The target is the DUF4259 domain-containing protein from Listeria.

Target sequence: MTYTSKGLTGMGAWGYEPWDNDIAADWFGSFMEKVDTNFLLAEIKSLDLTDIDYDGDRARALAHVMGALGRTYIWPIDKADELDEAVAYLISYLEKMLETGSEYMDAWDGNEEIKLSLTKQIEALKNLK

Starting minibinder sequence: ERSRQAEKYLEQIKAKASKISLPPSEKEKKSVKTLERRADTFYELGIFSEEDYREAKDFLRRF

Backbone model:
């Protein structure tokens, strides 16, 4: 069975995804008012390129969180510039971790599974909408 | 006629853009591009109609 415009009529919806409706959009706005977005931005900016093996796990956790919260329909527009800058830095940080011979990859002994996982995170952030 | 979410986001884009200098500084040029990308995404996601999208892009073109 396919969804039709008739199924969307009267529901305040414009698509079939969990975010494609008025109630979800309003809820995201309310939720993000309670999230310390400045803390998240500061945590990303504090990632230390000179200590990748120590900060790498924190970088990966932040990347996971920003993959959910950094979406256009969730993140507050007043901080859109800060988001774009932070995501760009986070991508470059993760790319440094992925480099052959990096302290992070050396700690993993070049493990192919961690390489794949990290690569997927980088691509998710690059395609973040 | 305009959805409530489209009205909200369009107002937010215009409000943010209204703080940008004419002509914009180099940092502010990046902010304009960020807002343009936001408008593009709202259109792609179906939140903006073609008319909403055009209004947002026309407003941002002034910079």

Nothing here is measured at the bench: every structure and every outcome is a computed prediction.

## Round 1: Y9N

The binder's Y9, on helix 1, only grazes target Y73, and Y9N replaces its ring with a small amide. The variant scores about level with the starting design, which remains the parent sequence. N9 makes no consistent contact with the target, so the tyrosine's glancing touch probably contributes little.

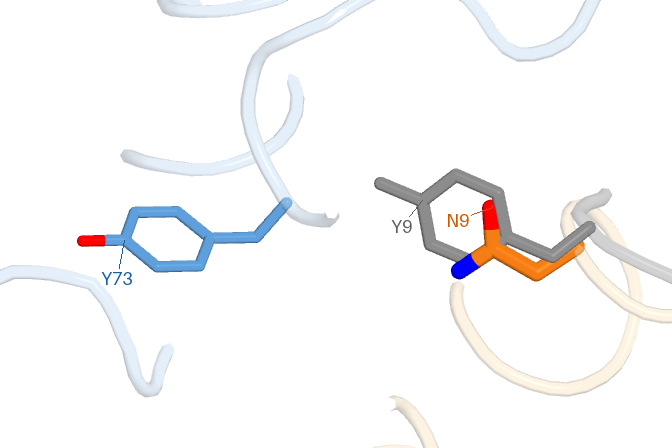
Y9N beside target Y73, with the old side chain in gray, the new one in orange and the target residue in blue. In every panel, a dashed line is a polar contact in that particular model; a bond that most other predictions lack is treated as absent in the text.

## Round 2: R38E

On binder helix 2, R38 lies against target T72 and A80 and forms a salt bridge with D84. R38E reverses its charge. The result is a predicted loss, and the arginine stays. The variant cannot be placed reliably on the target, so its contacts are unknown, but a carboxylate here would plausibly be repelled by target D84.

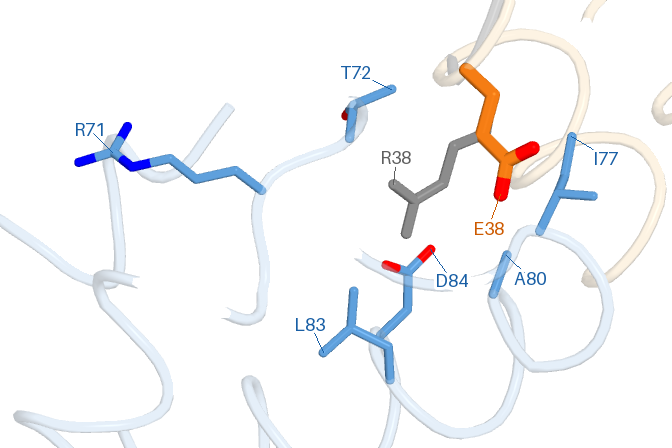
R38E laid onto the parent's pose, with target residues including T72, A80 and D84.

## Round 3: R38W

R38W exchanges the same arginine, with its contacts to target T72, A80 and D84, for a broad aromatic ring. This brings a large predicted gain, and the variant becomes the parent sequence. W38 keeps the contacts with T72 and A80 and also reaches target W75 and I77. Covering this mostly nonpolar patch with an indole appears to be worth much more than the salt bridge it replaces.

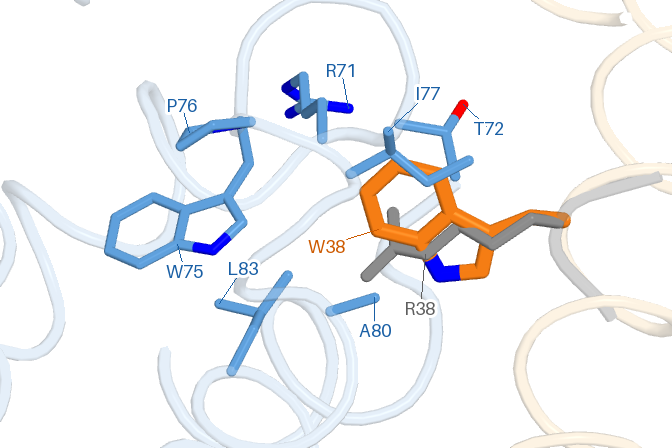
R38W among target residues including T72, W75, I77 and A80.

## Round 4: Q5F

Q5, near the start of binder helix 1, rests against target W14 and A25 and hydrogen-bonds to D22 and D26. With Q5F, the design scores far below the parent sequence, and the change is dropped. F5 still touches W14 and A25 and has a backbone hydrogen bond to D22, but the bond to D26 is gone. A phenyl ring has no polar group to offer these carboxylates, which is the likely cost.

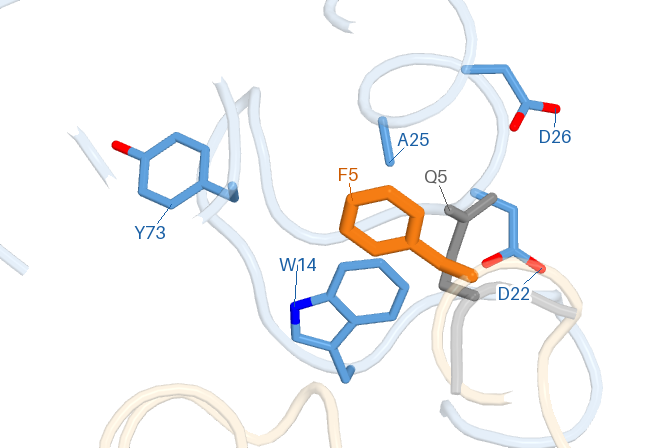
Q5F with target W14, D22, A25, D26 and Y73.

## Round 5: W38S

W38S cuts the binder's indole, which spans target T72, W75, I77 and A80, down to a small hydroxyl side chain. A predicted loss follows, so tryptophan is retained. S38 just brushes T72, and target I77 also loses binder L35 while picking up F42. That rearrangement apparently cannot replace the surface the ring covers.

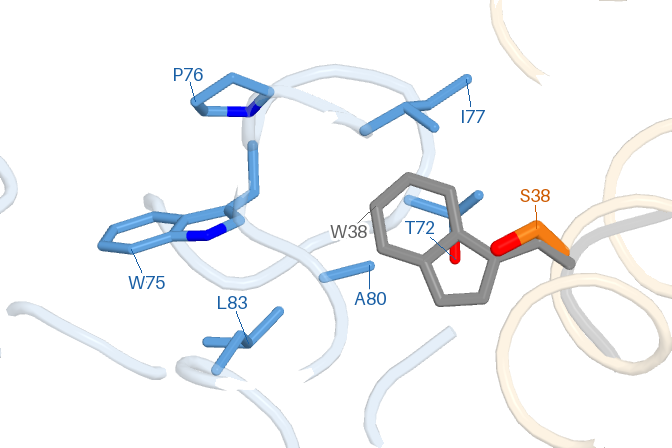
W38S with target residues including T72, W75, I77 and A80.

## Round 6: I47E

I47 sits in a binder loop and leans on target W14; I47E makes it acidic. The variant falls far below the parent sequence and is set aside. E47 still reaches W14, but it brings a negative charge close to target D22, and binder Q5 loses its hydrogen bond to that aspartate. Repulsion probably combines here with a poorer match to the tryptophan's nonpolar face.

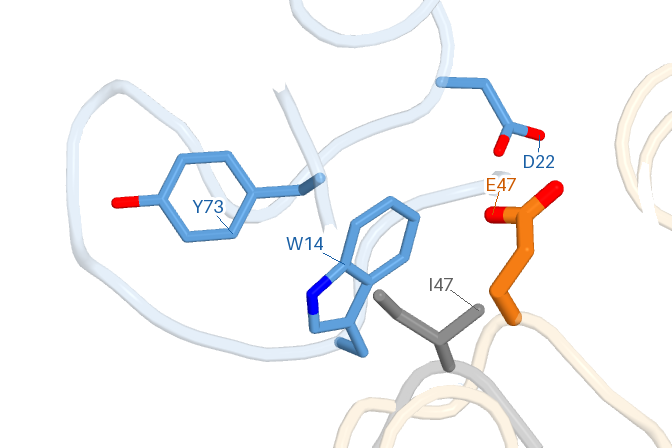
I47E near target W14, D22 and Y73.

## Round 7: T41S

On binder helix 2, T41 touches target T72 and K129. T41S removes a methyl group and keeps the hydroxyl. It scores above the parent sequence and is carried forward. S41 gives up K129 but stays against T72 and now hydrogen-bonds to it, while binder K16 gains a salt bridge to target D81. The unbranched side chain may be freer to aim its hydroxyl.

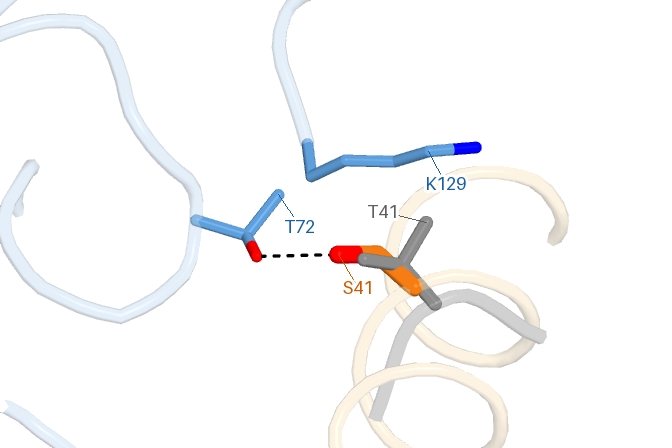
T41S with target T72 and K129.

## Round 8: S3T

S3T adds a methyl group to a loop residue near the binder's N-terminus that has no lasting contact with the target. The prediction is essentially unchanged, and serine stays. The threonine finds no partner either, as one might expect away from the interface. Binder W38 picks up a contact with target L83, to no evident benefit.

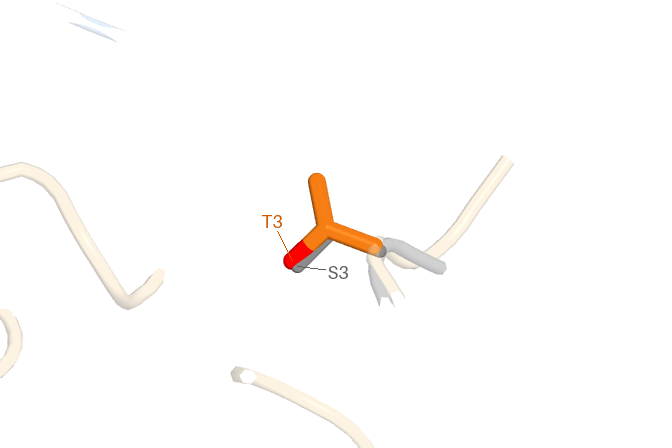
S3T, with no target residue near enough to be drawn.

## Round 9: Q5F

Q5F now goes into the parent sequence carrying S41, where the glutamine touches target W14 and A25 and hydrogen-bonds to D26. The outcome is a predicted loss, and Q5 is kept. F5 preserves only the contacts with W14 and A25, and the bridge from binder K16 to target D81 disappears. Losing the D26 bond is common to both backgrounds, which suggests that the amide matters.

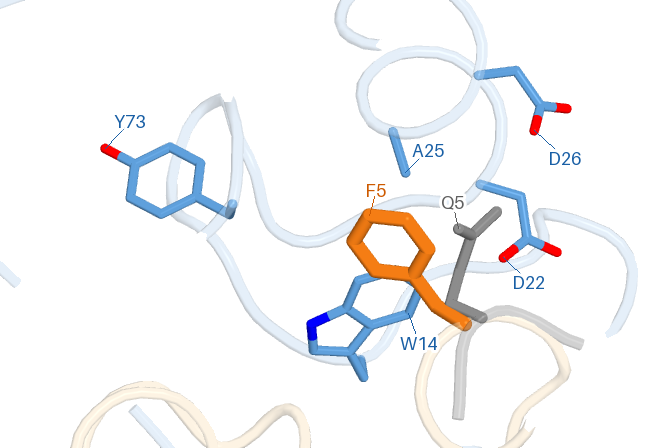
Q5F beside target residues including W14, A25 and D26.

## Round 10: S31Y

The binder's S31, on helix 2, hydrogen-bonds to target D81, and S31Y moves its hydroxyl to the end of a bulky ring. This scores below the parent sequence and is not adopted. Y31 lies against D81 without bonding to it. Binder K16 trades its bonds to target D81 and the D78 backbone for a D78 salt bridge and contact with I77, and binder T34 loses its bond to target D84. The ring seems to unsettle the surrounding polar network.

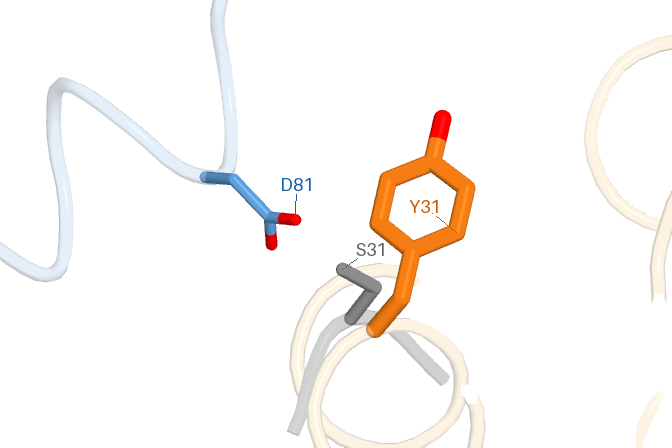
S31Y next to target D81.

## Round 11: R37Q

In the parent sequence, R37 on helix 2 forms a salt bridge with target D84. R37Q makes the side chain shorter and neutral. The predicted effect is a loss, so arginine remains. Q37 hardly reaches D84, and a new contact between binder Q5 and target D22 does not compensate. The missing charge pair is the simplest explanation.

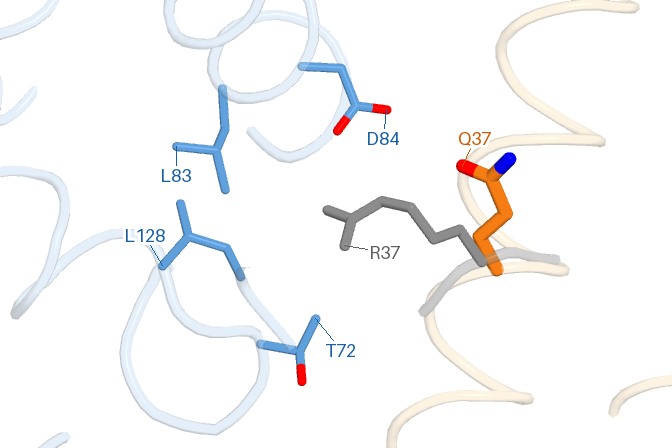
R37Q with target T72, L83, D84 and L128.

## Round 12: K16H

From binder helix 1, K16 hydrogen-bonds to the backbone of target D78 and pairs with the charge of D81. K16H substitutes an imidazole, and the variant scores below the parent sequence, which keeps its lysine. H16 sits against target I77 and D78 but makes neither polar interaction. Histidine is probably too short, and too seldom charged, to do the lysine's job.

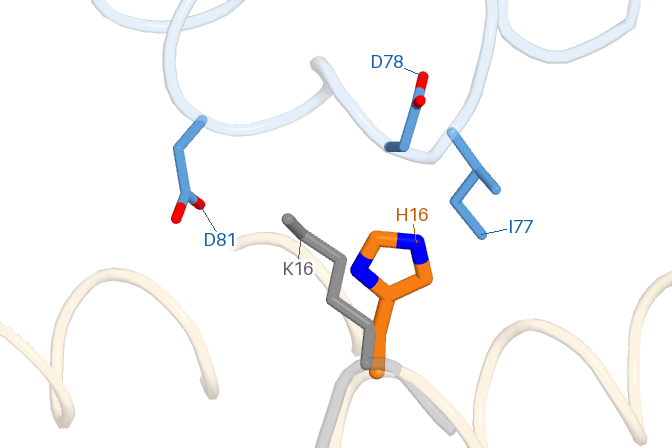
K16H with target I77, D78 and D81.

## Round 13: S31A

S31A removes the hydroxyl through which binder S31 bonds to target D81. It gives a predicted loss and is discarded. A31 makes only marginal contact with D81, which gains a hydrogen bond from binder T34 but loses its salt bridge with binder K16. Since both alanine and tyrosine fare worse than serine, excess bulk is unlikely to be the whole story.

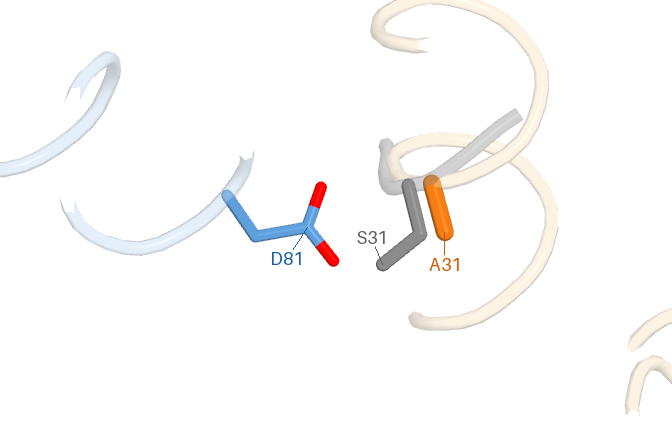
S31A beside target D81.

## Round 14: Q5K

Q5K puts a positive charge where the binder's glutamine touches target W14 and A25 and bonds to D26. The design comes out below the parent sequence, and glutamine stays. K5 keeps W14 and A25 but forms no salt bridge with the nearby aspartates. Binder W38 and L45 gain contacts with target L83 and K129, respectively, while binder K16 loses its bridge to D81. A well-placed hydrogen bond seems to count for more here than opposite charge nearby.

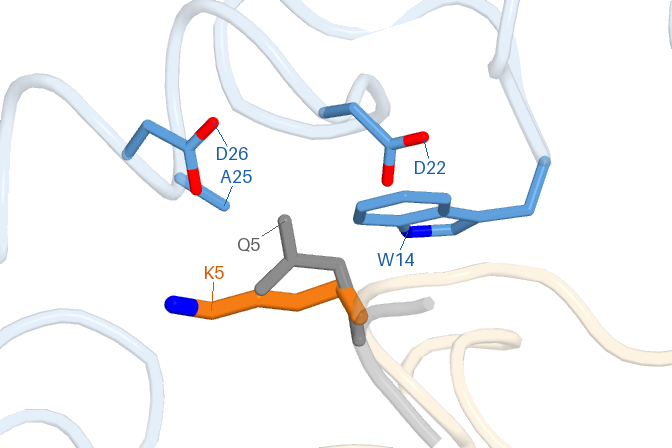
Q5K with target W14, D22, A25 and D26.

## Round 15: S31N

S31N puts a small amide in place of the binder hydroxyl that bonds to target D81. It scores on a par with the parent sequence and is not carried forward. N31 touches D81 without a hydrogen bond, so that bond is not indispensable. Unlike tyrosine and alanine, asparagine leaves the bridge from binder K16 to D81 intact. Binder K27 also gains a salt bridge with target E85, and binder K16 and W38 reach target I77 and L83, which together may offset the lost bond.

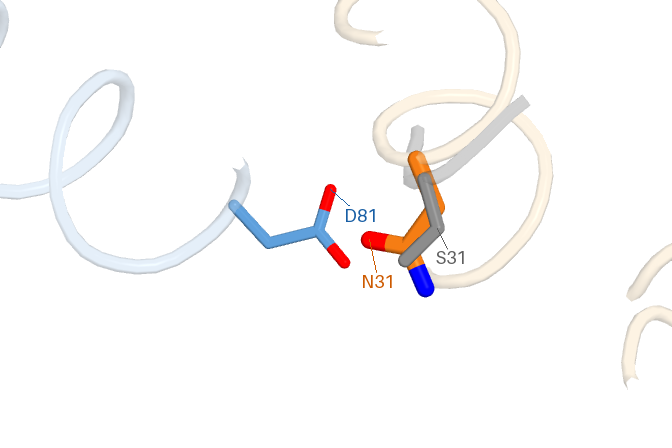
S31N next to target D81.

## Round 16: R4K

R4, on binder helix 1, forms a salt bridge with target D26, and R4K swaps one basic side chain for another. Neither a gain nor a loss is predicted, and the parent sequence stands. K4 makes the same bridge, suggesting that positive charge matters more here than the group that carries it.

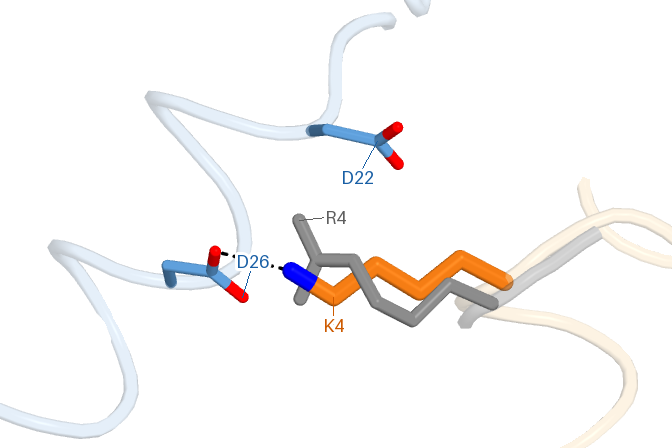
R4K with target D22 and D26.

## Round 17: Q12A

The binder's Q12, on helix 1, lies against target I77. Q12A trims it to a methyl group. This is a predicted gain, and the variant becomes the parent sequence.

A12 still touches I77. On helix 2, binder R37 gains a hydrogen bond to the backbone of target L128, and binder W38 adds a contact with target L83 and a hydrogen bond to D84. A small nonpolar side chain may suit the isoleucine better and let the helices settle against the target. The bridge from binder K16 to target D81 is lost here too, so its absence alone is unlikely to explain the earlier losses.

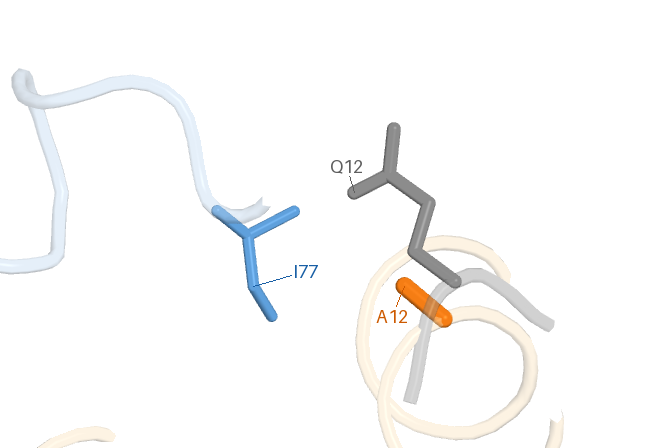
Q12A beside target I77.

## Round 18: T34H

On binder helix 2, T34 touches target A80 and D84 and hydrogen-bonds to the latter. T34H introduces a larger polar ring. The variant scores about the same as the parent sequence, which keeps threonine. H34 bonds to target D81 instead and lies along D81, D84 and E85, apparently a fair exchange within one acidic stretch.

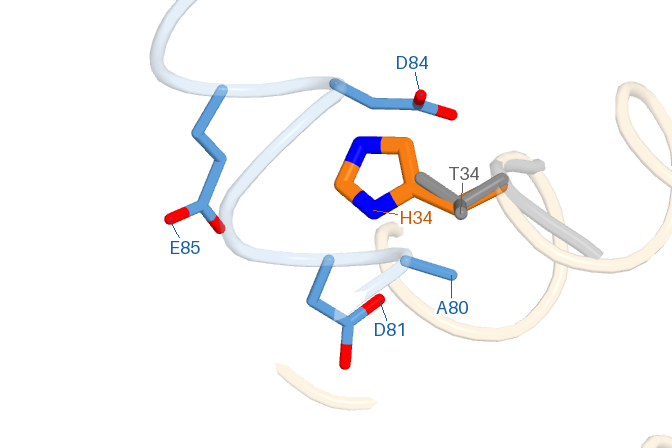
T34H with target A80, D81, D84 and E85.

## The best design and what the target favors

The best design carries R38W, T41S and Q12A. It scores far above the starting design, and its interface is predicted with confidence.

Final sequence: ERSRQAEKYLEAIKAKASKISLPPSEKEKKSVKTLERWADSFYELGIFSEEDYREAKDFLRRF

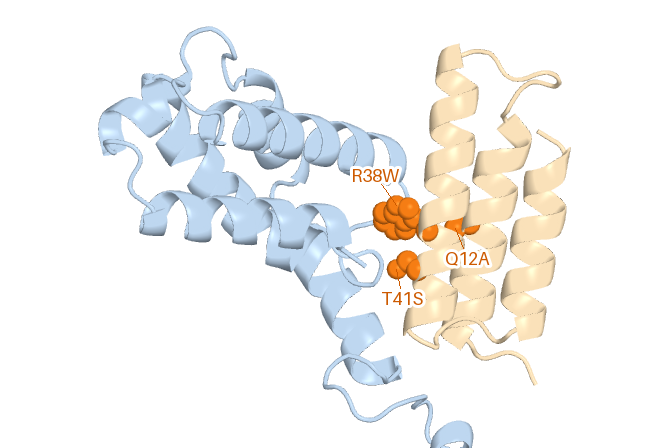
The whole final complex, with the target in pale blue, the binder in pale orange and the side chains that differ from the start as orange spheres.

The predictions favor, above all, a large aromatic side chain at binder position 38, where tryptophan covers target T72, W75, I77, A80 and L83. Nearby they favor small residues: serine at 41 to hydrogen-bond with target T72, and alanine at 12 against target I77. Binder I47 supplies a nonpolar partner for target W14. Binder F42 and L45 add further packing, though neither is tested by a change.

The target's acidic residues call for well-placed polar partners. Facing target D22 and D26, the predictions favor glutamine at binder position 5 and accept arginine or lysine at 4. Along target D78, D81 and D84, they favor lysine at 16, arginine at 37 and a small polar residue, serine or asparagine, at 31, while 34 takes threonine or histidine.

They argue against acidic side chains at binder positions 38 and 47, close to the target's own aspartates, and against shrinking W38 to serine. They also disfavor phenylalanine or lysine at 5, tyrosine or alanine at 31, and shorter, largely neutral replacements for K16 and R37.